Biochemist: Let's start with the surface a minibinder of 89 residues covers on this target, a flavin reductase family protein from Actinomycetes. Everything we discuss, structures and outcomes alike, comes from computation, not from experiment.
Target sequence: MTSPAHETVGAEHLRRLLRRWATTVTVVTAAGDGRPFGFTATSFTSVSLRPPVMSFCVDRGSSSWTMLREAEHVAVHVLDAGQADLARTFATRGIDRFAATGWRPGPYGVPLLPRSLAWLVCHVSARIPAGDHVIVLAEPLEAQIGDGSPLLYHDGQYAALA
Starting binder sequence: SDEEEEFEELFKKLEEKVDSNEYTEETIKEIYNILEQAYEISANMLVRLLERFIEENKDDVIKINLVIHLAKVLLKVIEGFPDFFEEDQ

Predicted starting complex, target first:
Amino acid sequence: MTSPAHETVGAEHLRRLLRRWATTVTVVTAAGDGRPFGFTATSFTSVSLRPPVMSFCVDRGSSSWTMLREAEHVAVHVLDAGQADLARTFATRGIDRFAATGWRPGPYGVPLLPRSLAWLVCHVSARIPAGDHVIVLAEPLEAQIGDGSPLLYHDGQYAALA
Amino acid sequence: SDEEEEFEELFKKLEEKVDSNEYTEETIKEIYNILEQAYEISANMLVRLLERFIEENKDDVIKINLVIHLAKVLLKVIEGFPDFFEEDQ
Repeated sequence: MTSPAHETVGAEHLRRLLRRWATTVTVVTAAGDGRPFGFTATSFTSVSLRPPVMSFCVDRGSSSWTMLREAEHVAVHVLDAGQADLARTFATRGIDRFAATGWRPGPYGVPLLPRSLAWLVCHVSARIPAGDHVIVLAEPLEAQIGDGSPLLYHDGQYAALA
Repeated sequence: SDEEEEFEELFKKLEEKVDSNEYTEETIKEIYNILEQAYEISANMLVRLLERFIEENKDDVIKINLVIHLAKVLLKVIEGFPDFFEEDQ
């Protein structure tokens, strides 16, 4: 069977089903040897309430995985609707991602960004291989929640609540 | 049919693991592998599994979050669907 139409219909339906599930846009930060690093993650979600467990995934081939592989703590910054440019910056290779925004050390030494909707400082509890990605489980330890509306990632695009 | 028997077996396994309420590394791996097994049979098998799971668990957003999250990871890995996640290269 070489007809792509049957396989294409099934895969397209699956793509449409899963694209309906919007996610919040985050920037995940960690420190290594006193140097901050961070990356945009649109896979961040809650997977348990009791105990509280969050998850995100990361490409094993990315420079972010090199630092995240051994990090015990991360900060997850939930971006607000006006921060799409920040999300693009932390998804762009080969630049100093912290040049425009700055940062300060937070709990456990994690870099905190100054203008997020919210942040969570988490302990990394698991790193689960999944092909060329890793599923990270993270337990929130501390949080700060501000005012505003979240930046969303939906249907391959940044978006905001109406 | 053999496909209907396989679907029912996979769905039963999925429900059992999600309902264990143990969100350990091993449980997450087992759920991910069930979704992978479904997709290896066919994309339609995974669609059927997800749609039934969502319908039967519509009152438990966290269970749905978990399964959808893992399904997105699987499809990103296997199909490379670029529109699910924006990630650092």
What does that surface offer?

Structural biologist: On the target, a helix presents Leu14, Leu17 and Leu18, with Trp21 close by, as a greasy strip. Strands add Val47, Ile128 and Ala130. Thr42, Tyr153 and Tyr158 are more polar, and Arg15, Arg19, Arg93 and Arg97 bring positive charge. In the starting model, the binder's helix 2 meets Ile128 and Ala130, helices 3 and 4 cover the greasy strip, and its C-terminal loop runs among the arginines and tyrosines.

Biochemist: The first candidate has three substitutions: Lys72 to Gly in helix 4, and Pro82 to Ile and Asp88 to Asn in the C-terminal loop. How is the predicted favourability of binding affected?

Structural biologist: Lys72 packs against the target's Leu18 and hydrogen-bonds to the backbone of Trp21. Pro82 lies near Arg15 and Tyr153. Asp88 pairs with Arg97, bonds to Ser64 and touches Phe39. Favourability is predicted to go down, by a large margin, so the starting design stays the best. The model no longer places these residues reliably. Asn has no charge to pair with Arg97, which may contribute, but the three changes can't be separated.

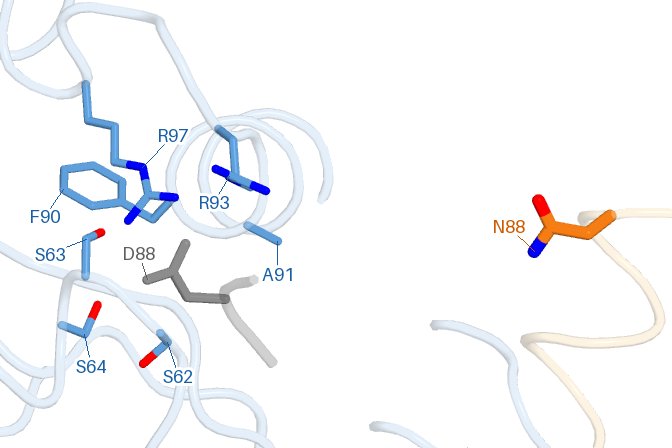
Close-up of Asp88 to Asn laid onto the earlier design's pose, with the old side chain gray, the new one orange, and target residues Ser62, Ser63, Ser64, Phe90, Ala91, Arg93 and Arg97 blue. These views use one predicted model apiece and draw its polar contacts as dashes; some don't hold up in repeat predictions, and the text doesn't count them.

Biochemist: Now a single substitution in helix 4, Ile68 to Ala. Ile68 packs against the target's Leu18 and Trp21. Would swapping the best design so far for this variant improve the predicted hit?

Structural biologist: No, a large setback is predicted, and the best design so far is unchanged. The interface can't be modelled with confidence. Ala is much smaller, so it probably leaves Leu18 and Trp21 poorly covered.

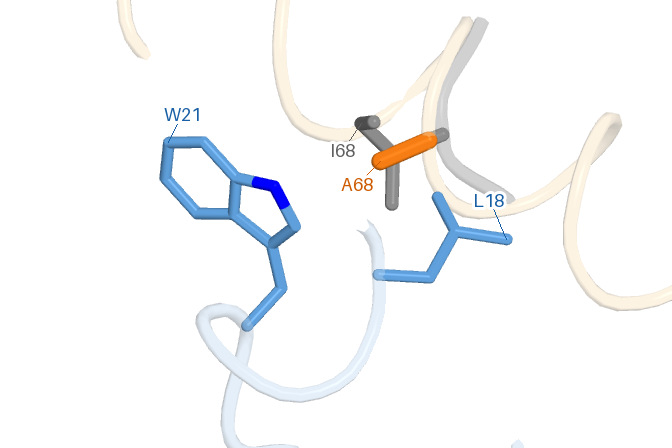
Close-up of Ile68 to Ala, with target residues Leu18 and Trp21.

Biochemist: Helix 3 next: Ala43 to Thr, Asn44 to Gln and Val47 to Ile. True or false: this variant would outperform the best design so far in predicted binding?

Structural biologist: Ala43 packs on the target's Gly10, Asn44 sits near His6 and Gly10, and Val47 packs on His13 and Leu14. False: it is expected to underperform badly, and it is dropped. No dependable placement remains for the three new side chains, so the contacts can't say which one does the harm.

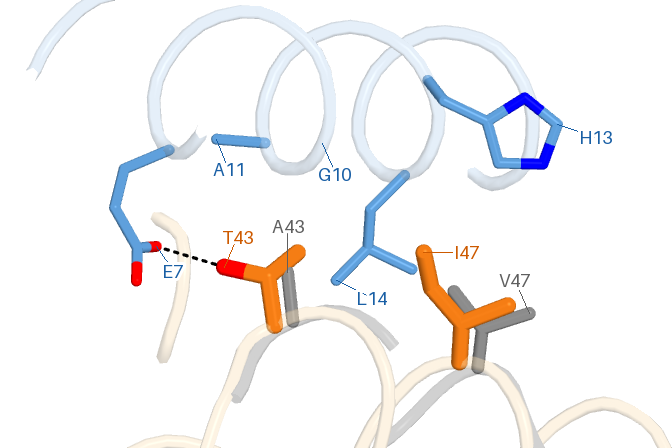
Close-up of Ala43 to Thr and Val47 to Ile, with target residues Glu7, Gly10, Ala11, His13 and Leu14.

Biochemist: This candidate combines Glu25 to Phe, at the start of helix 2, with Glu86 to Val and Glu87 to Ser in the C-terminal loop. What happens to predicted favourability?

Structural biologist: Glu25 packs on the target's Ile128. Glu86 makes a backbone hydrogen bond to Thr42, packs on Thr42, Tyr153 and Tyr158, and hydrogen-bonds to Tyr153. Glu87 lies near Asp59 and His133. Favourability is predicted to go down, and steeply, so the best design so far stays. Yet Phe25 still packs on Ile128, and Val86 keeps the backbone bond and both tyrosine contacts. Val can't replace the side-chain bond to Tyr153, but that alone hardly explains so large a drop.

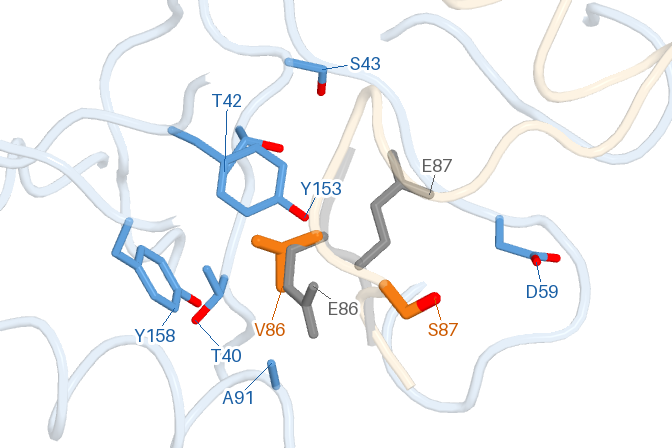
Close-up of Glu86 to Val and Glu87 to Ser, with target residues Thr40, Thr42, Ser43, Asp59, Ala91, Tyr153 and Tyr158.

Biochemist: Consider Leu46 to Ile in helix 3, with Phe81 to Val and Glu87 to Leu in the loop. Leu46 packs on the target's Leu14, Phe81 on Arg15, and Glu87 is near Asp59 and His133. Would the swap improve the predicted hit?

Structural biologist: No, a severe setback is predicted, and the variant is set aside. Its pose is too uncertain to read contacts from. Val is smaller than Phe and may cover Arg15 less well, but nothing isolates that change.

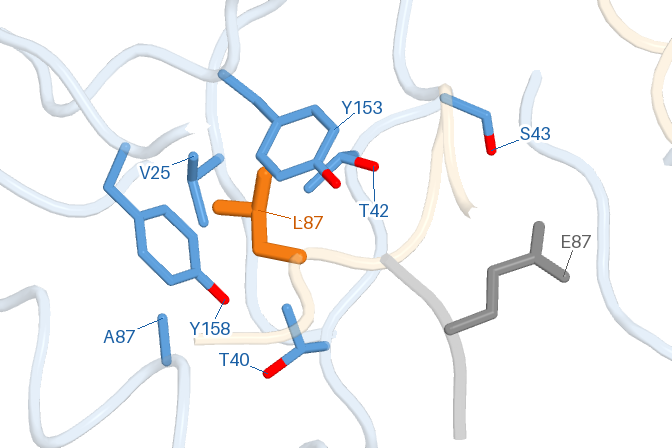
Close-up of Glu87 to Leu laid onto the earlier design's pose, with target residues Val25, Thr40, Thr42, Ser43, Ala87, Tyr153 and Tyr158.

Biochemist: True or false: Glu25 to Lys, Leu70 to Pro and Glu87 to Leu together would outperform the best design so far in predicted binding?

Structural biologist: Glu25 packs on the target's Ile128, Leu70 sits partway along helix 4 near Ile135, and Glu87 is by Asp59 and His133. False: it is predicted to fall far short, and the best design so far holds. The modelled interface loses its definition. Pro fits poorly inside a helix, a plausible but unproven cause here.

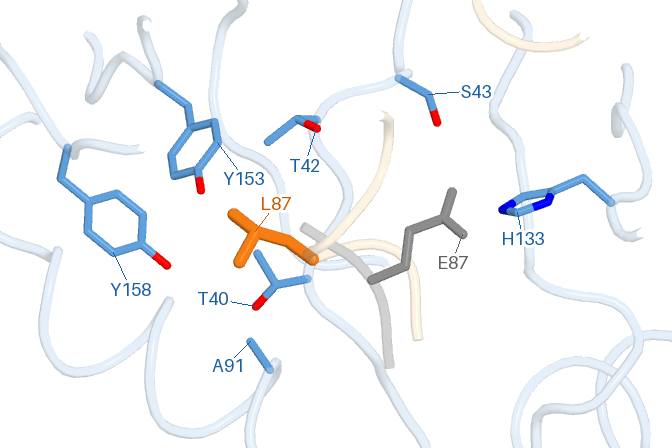
Close-up of Glu87 to Leu, with target residues Thr40, Thr42, Ser43, Ala91, His133, Tyr153 and Tyr158.

Biochemist: How about Leu46 to Asn in helix 3, Ala71 to Val in helix 4 and Glu87 to Leu in the loop? How does predicted favourability respond?

Structural biologist: Leu46 packs on the target's Leu14, Ala71 on Leu18, and Glu87 lies near Asp59 and His133. It is predicted to go down, again by a lot, so nothing is carried forward. None of the three is placed convincingly. Polar Asn is a poor match for Leu14, which may matter, though the other changes could too.

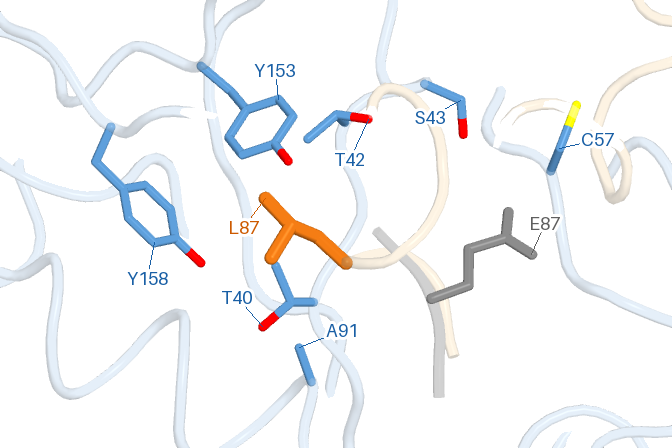
Close-up of Glu87 to Leu, with target residues Thr40, Thr42, Ser43, Cys57, Ala91, Tyr153 and Tyr158.

Biochemist: Glu25 to Leu, on its own, puts a greasy side chain where Glu25 packs on the target's Ile128. Would that improve the predicted hit?

Structural biologist: No, a large setback is predicted, and Glu25 stays. The model loses confidence in the interface, and the contacts don't explain why, since Leu would seem a natural partner for Ile128.

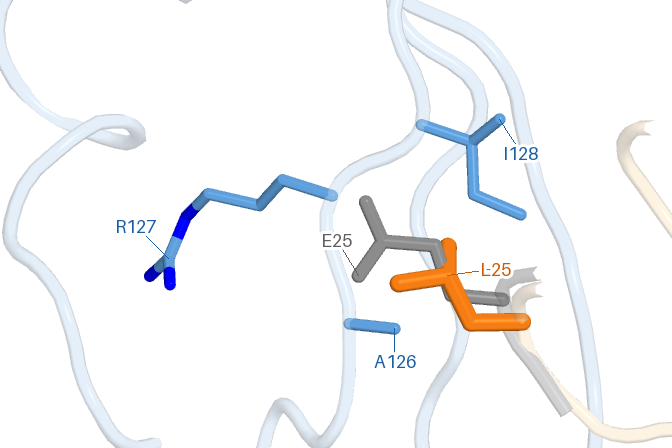
Close-up of Glu25 to Leu, with target residues Ala126, Arg127 and Ile128.

Biochemist: True or false: Leu66 to Phe in helix 4 would outperform the best design so far in predicted binding? Leu66 packs on the target's Val47.

Structural biologist: False, it is expected to underperform, plainly but less drastically, so Leu66 stays. Phe66 still packs on Val47, and the binder's Tyr23 now joins it there. Meanwhile Ile62 loses Ser48 and His69 loses its packing on Ser55. The bulkier ring may be crowding its neighbours.

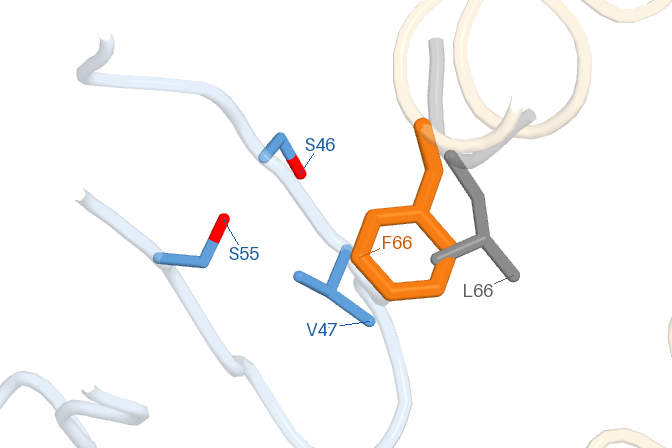
Close-up of Leu66 to Phe, with target residues Ser46, Val47 and Ser55.

Biochemist: Three helices change at once here: Tyr32 to Phe, Ala43 to Pro and Ile62 to Leu. What is the effect on predicted favourability?

Structural biologist: Tyr32 packs on the target's Ala130, Ala43 on Gly10, and Ile62 on Val47, Ser48 and Leu49. It is predicted to go down, a clear loss, and the best design so far stands. Oddly, Phe32 keeps Ala130, Pro43 adds Ala11 and Leu62 adds Ser46. The contacts don't account for the result.

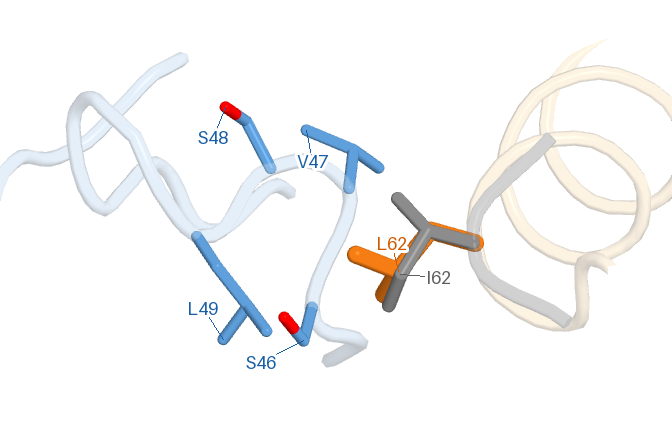
Close-up of Ile62 to Leu, with target residues Ser46, Val47, Ser48 and Leu49.

Biochemist: Take Ala43 to Leu alone, near the start of helix 3, where Ala43 packs on the target's Gly10. Would it improve the predicted hit?

Structural biologist: No, a clear setback is predicted, and Ala43 is retained. Leu43 reaches Gly10 and Ala11, but the binder's Tyr39 loses Leu14, and Glu87 now sits close to Asp59, like charge by like charge. Leu may simply be too large for this spot.

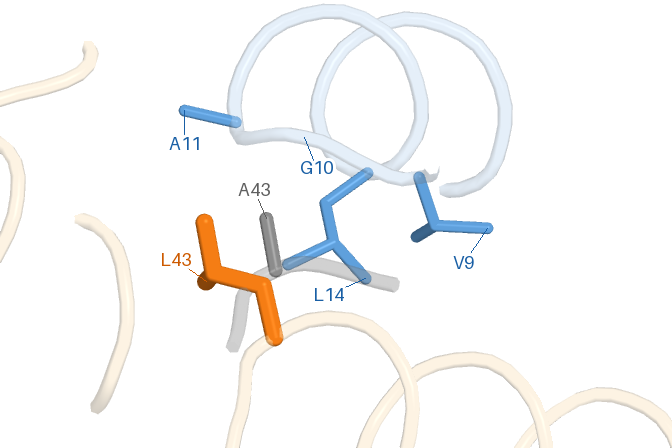
Close-up of Ala43 to Leu, with target residues Val9, Gly10, Ala11 and Leu14.

Biochemist: True or false: Val47 to Leu in helix 3 would outperform the best design so far in predicted binding? Val47 packs on the target's His13 and Leu14.

Structural biologist: True, it is predicted to outperform it clearly, and it becomes the best design so far. Leu47 keeps both contacts and adds Leu17, which the binder's Ile54 now touches too. Ala43 gains a backbone hydrogen bond to Glu7, and Arg15 trades its salt bridge with Asp83 for one with Glu79. The larger greasy side chain probably suits this leucine-rich strip.

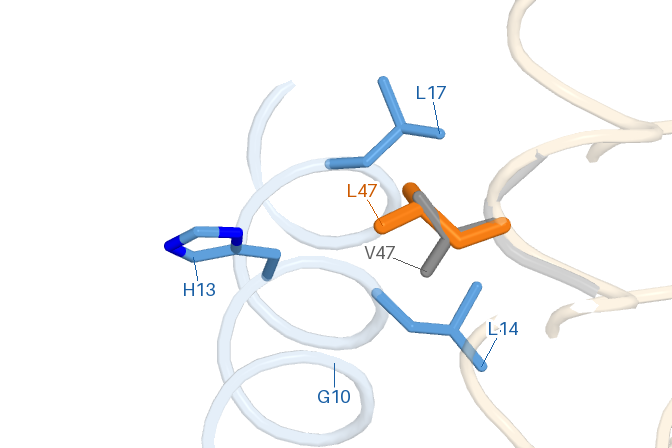
Close-up of Val47 to Leu, with target residues Gly10, His13, Leu14 and Leu17.

Biochemist: Keeping Leu47, we add Leu75 to Val and Val77 to Thr in helix 4, and Glu86 to Val in the loop. Where does predicted favourability go?

Structural biologist: Leu75 packs on the target's Leu14, and Val77 on Ala130 and His133. Glu86 now packs on Ala91, Tyr153 and Tyr158, hydrogen-bonds to Tyr158 and keeps its backbone bond to Thr42. It is predicted to go down, clearly, so the Leu47 design remains the best. Val75 shifts to Leu18, Thr77 bonds to Asp132, and Val86 keeps the backbone bond but not the one to Tyr158. The binder's His69 also loses its bond to Ser55. Fewer polar links may be part of it, with no single culprit.

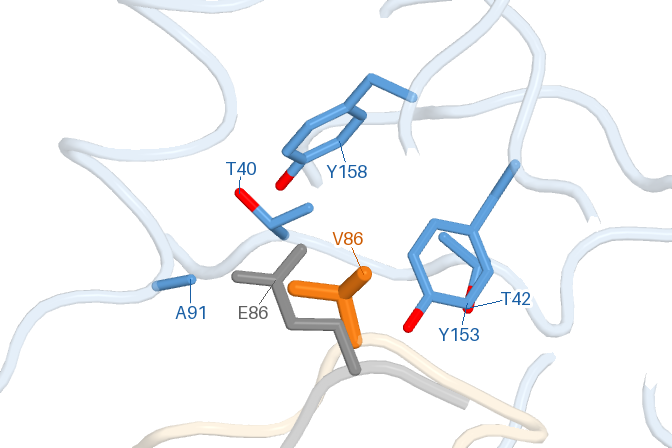
Close-up of Glu86 to Val, with target residues Thr40, Thr42, Ala91, Tyr153 and Tyr158.

Biochemist: Again from the Leu47 design: Tyr23 to Leu in the loop before helix 2, Glu25 to Pro at that helix's start, and Glu86 to Thr. Would this improve the predicted hit?

Structural biologist: Tyr23 packs on the target's Ser48, Glu25 on Ile128, and Glu86 has the contacts just described. Yes, a clear improvement is predicted, and all three are carried forward. Leu23 packs on Val47 and Val53, a greasy match that may help. Pro25 still meets Ile128. Thr86 keeps the backbone bond to Thr42 and packs on Tyr153, without the bond to Tyr158. The gain belongs to the set.

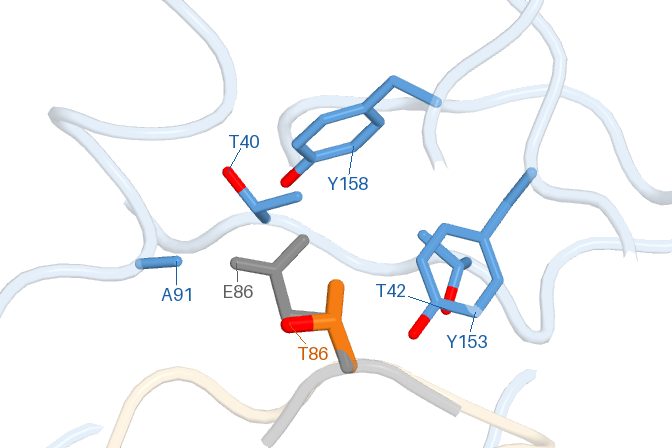
Close-up of Glu86 to Thr, with target residues Thr40, Thr42, Ala91, Tyr153 and Tyr158.

Biochemist: True or false: adding Ala43 to Pro in helix 3, with Phe84 to Leu and Thr86 to Val in the loop, would outperform the best design so far in predicted binding?

Structural biologist: Ala43 packs on the target's Ala11 and makes a backbone bond to Glu7. Phe84 packs on Arg15, Leu18 and Arg19, and Thr86 on Thr42 and Tyr153. True, it is predicted to be clearly better, and it becomes the best design so far. Pro43 packs on Glu7, Gly10 and Ala11. Leu84 keeps only Leu18, while Val86 holds the backbone bond to Thr42 and regains Tyr158. Asp83 again pairs with Arg15. The added greasy contact at Val86 may help, but the three arrive together.

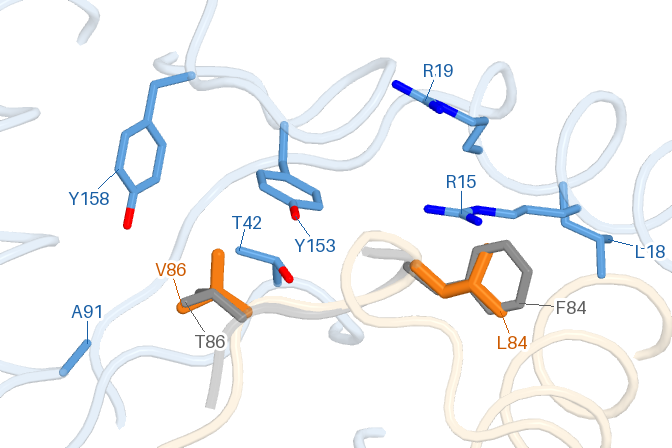
Close-up of Thr86 to Val and Phe84 to Leu, with target residues Arg15, Leu18, Arg19, Thr42, Ala91, Tyr153 and Tyr158.

Biochemist: So which design ends up best overall?

Structural biologist: That last one, with Leu23, Pro25, Pro43, Leu47, Leu84 and Val86. It is predicted to be far better than the start, with a confidently modelled interface.
Final binder sequence: SDEEEEFEELFKKLEEKVDSNELTPETIKEIYNILEQAYEISPNMLLRLLERFIEENKDDVIKINLVIHLAKVLLKVIEGFPDLFVEDQ

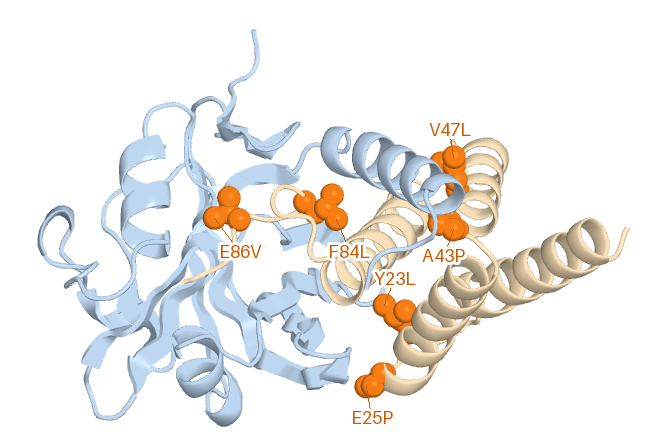
The whole final complex, target pale blue and binder pale orange, with the side chains that differ from the start as orange spheres.

Biochemist: What, then, does this target want from a binder?

Structural biologist: The predictions favor greasy side chains from helices 3 and 4 against the target's Leu14, Leu17, Leu18 and Trp21. Ile68 is the clearest case, since trimming it to Ala alone is costly. At position 47, Leu beats Val. Leu46 looks worth keeping, though Ile and Asn were tried there only in company.

Biochemist: And where does size matter?

Structural biologist: At position 66, Leu is favored over Phe against the target's Val47. Position 43 does better with Ala than Leu, while Pro there appears in both a losing and a winning set. At position 25, Leu alone is harmful and Pro comes with a gain, for reasons the contacts don't show.

Biochemist: What about the polar and charged positions?

Structural biologist: Keep acids at 83 and 88, facing Arg15, Arg19 and Arg97; losing the charge at 88 was tested only alongside other changes. Asn65 and His69 hydrogen-bond to the strand backbone at Ser46 and Ser43, and neither was varied. Position 86 is unsettled: Val loses twice when it replaces Glu and wins once when it replaces Thr, always in company. Glu87 is best left alone, since every set that changed it did much worse, though none isolates it. Be wary, too, of proline in the middle of helix 4, again on evidence from a combined change.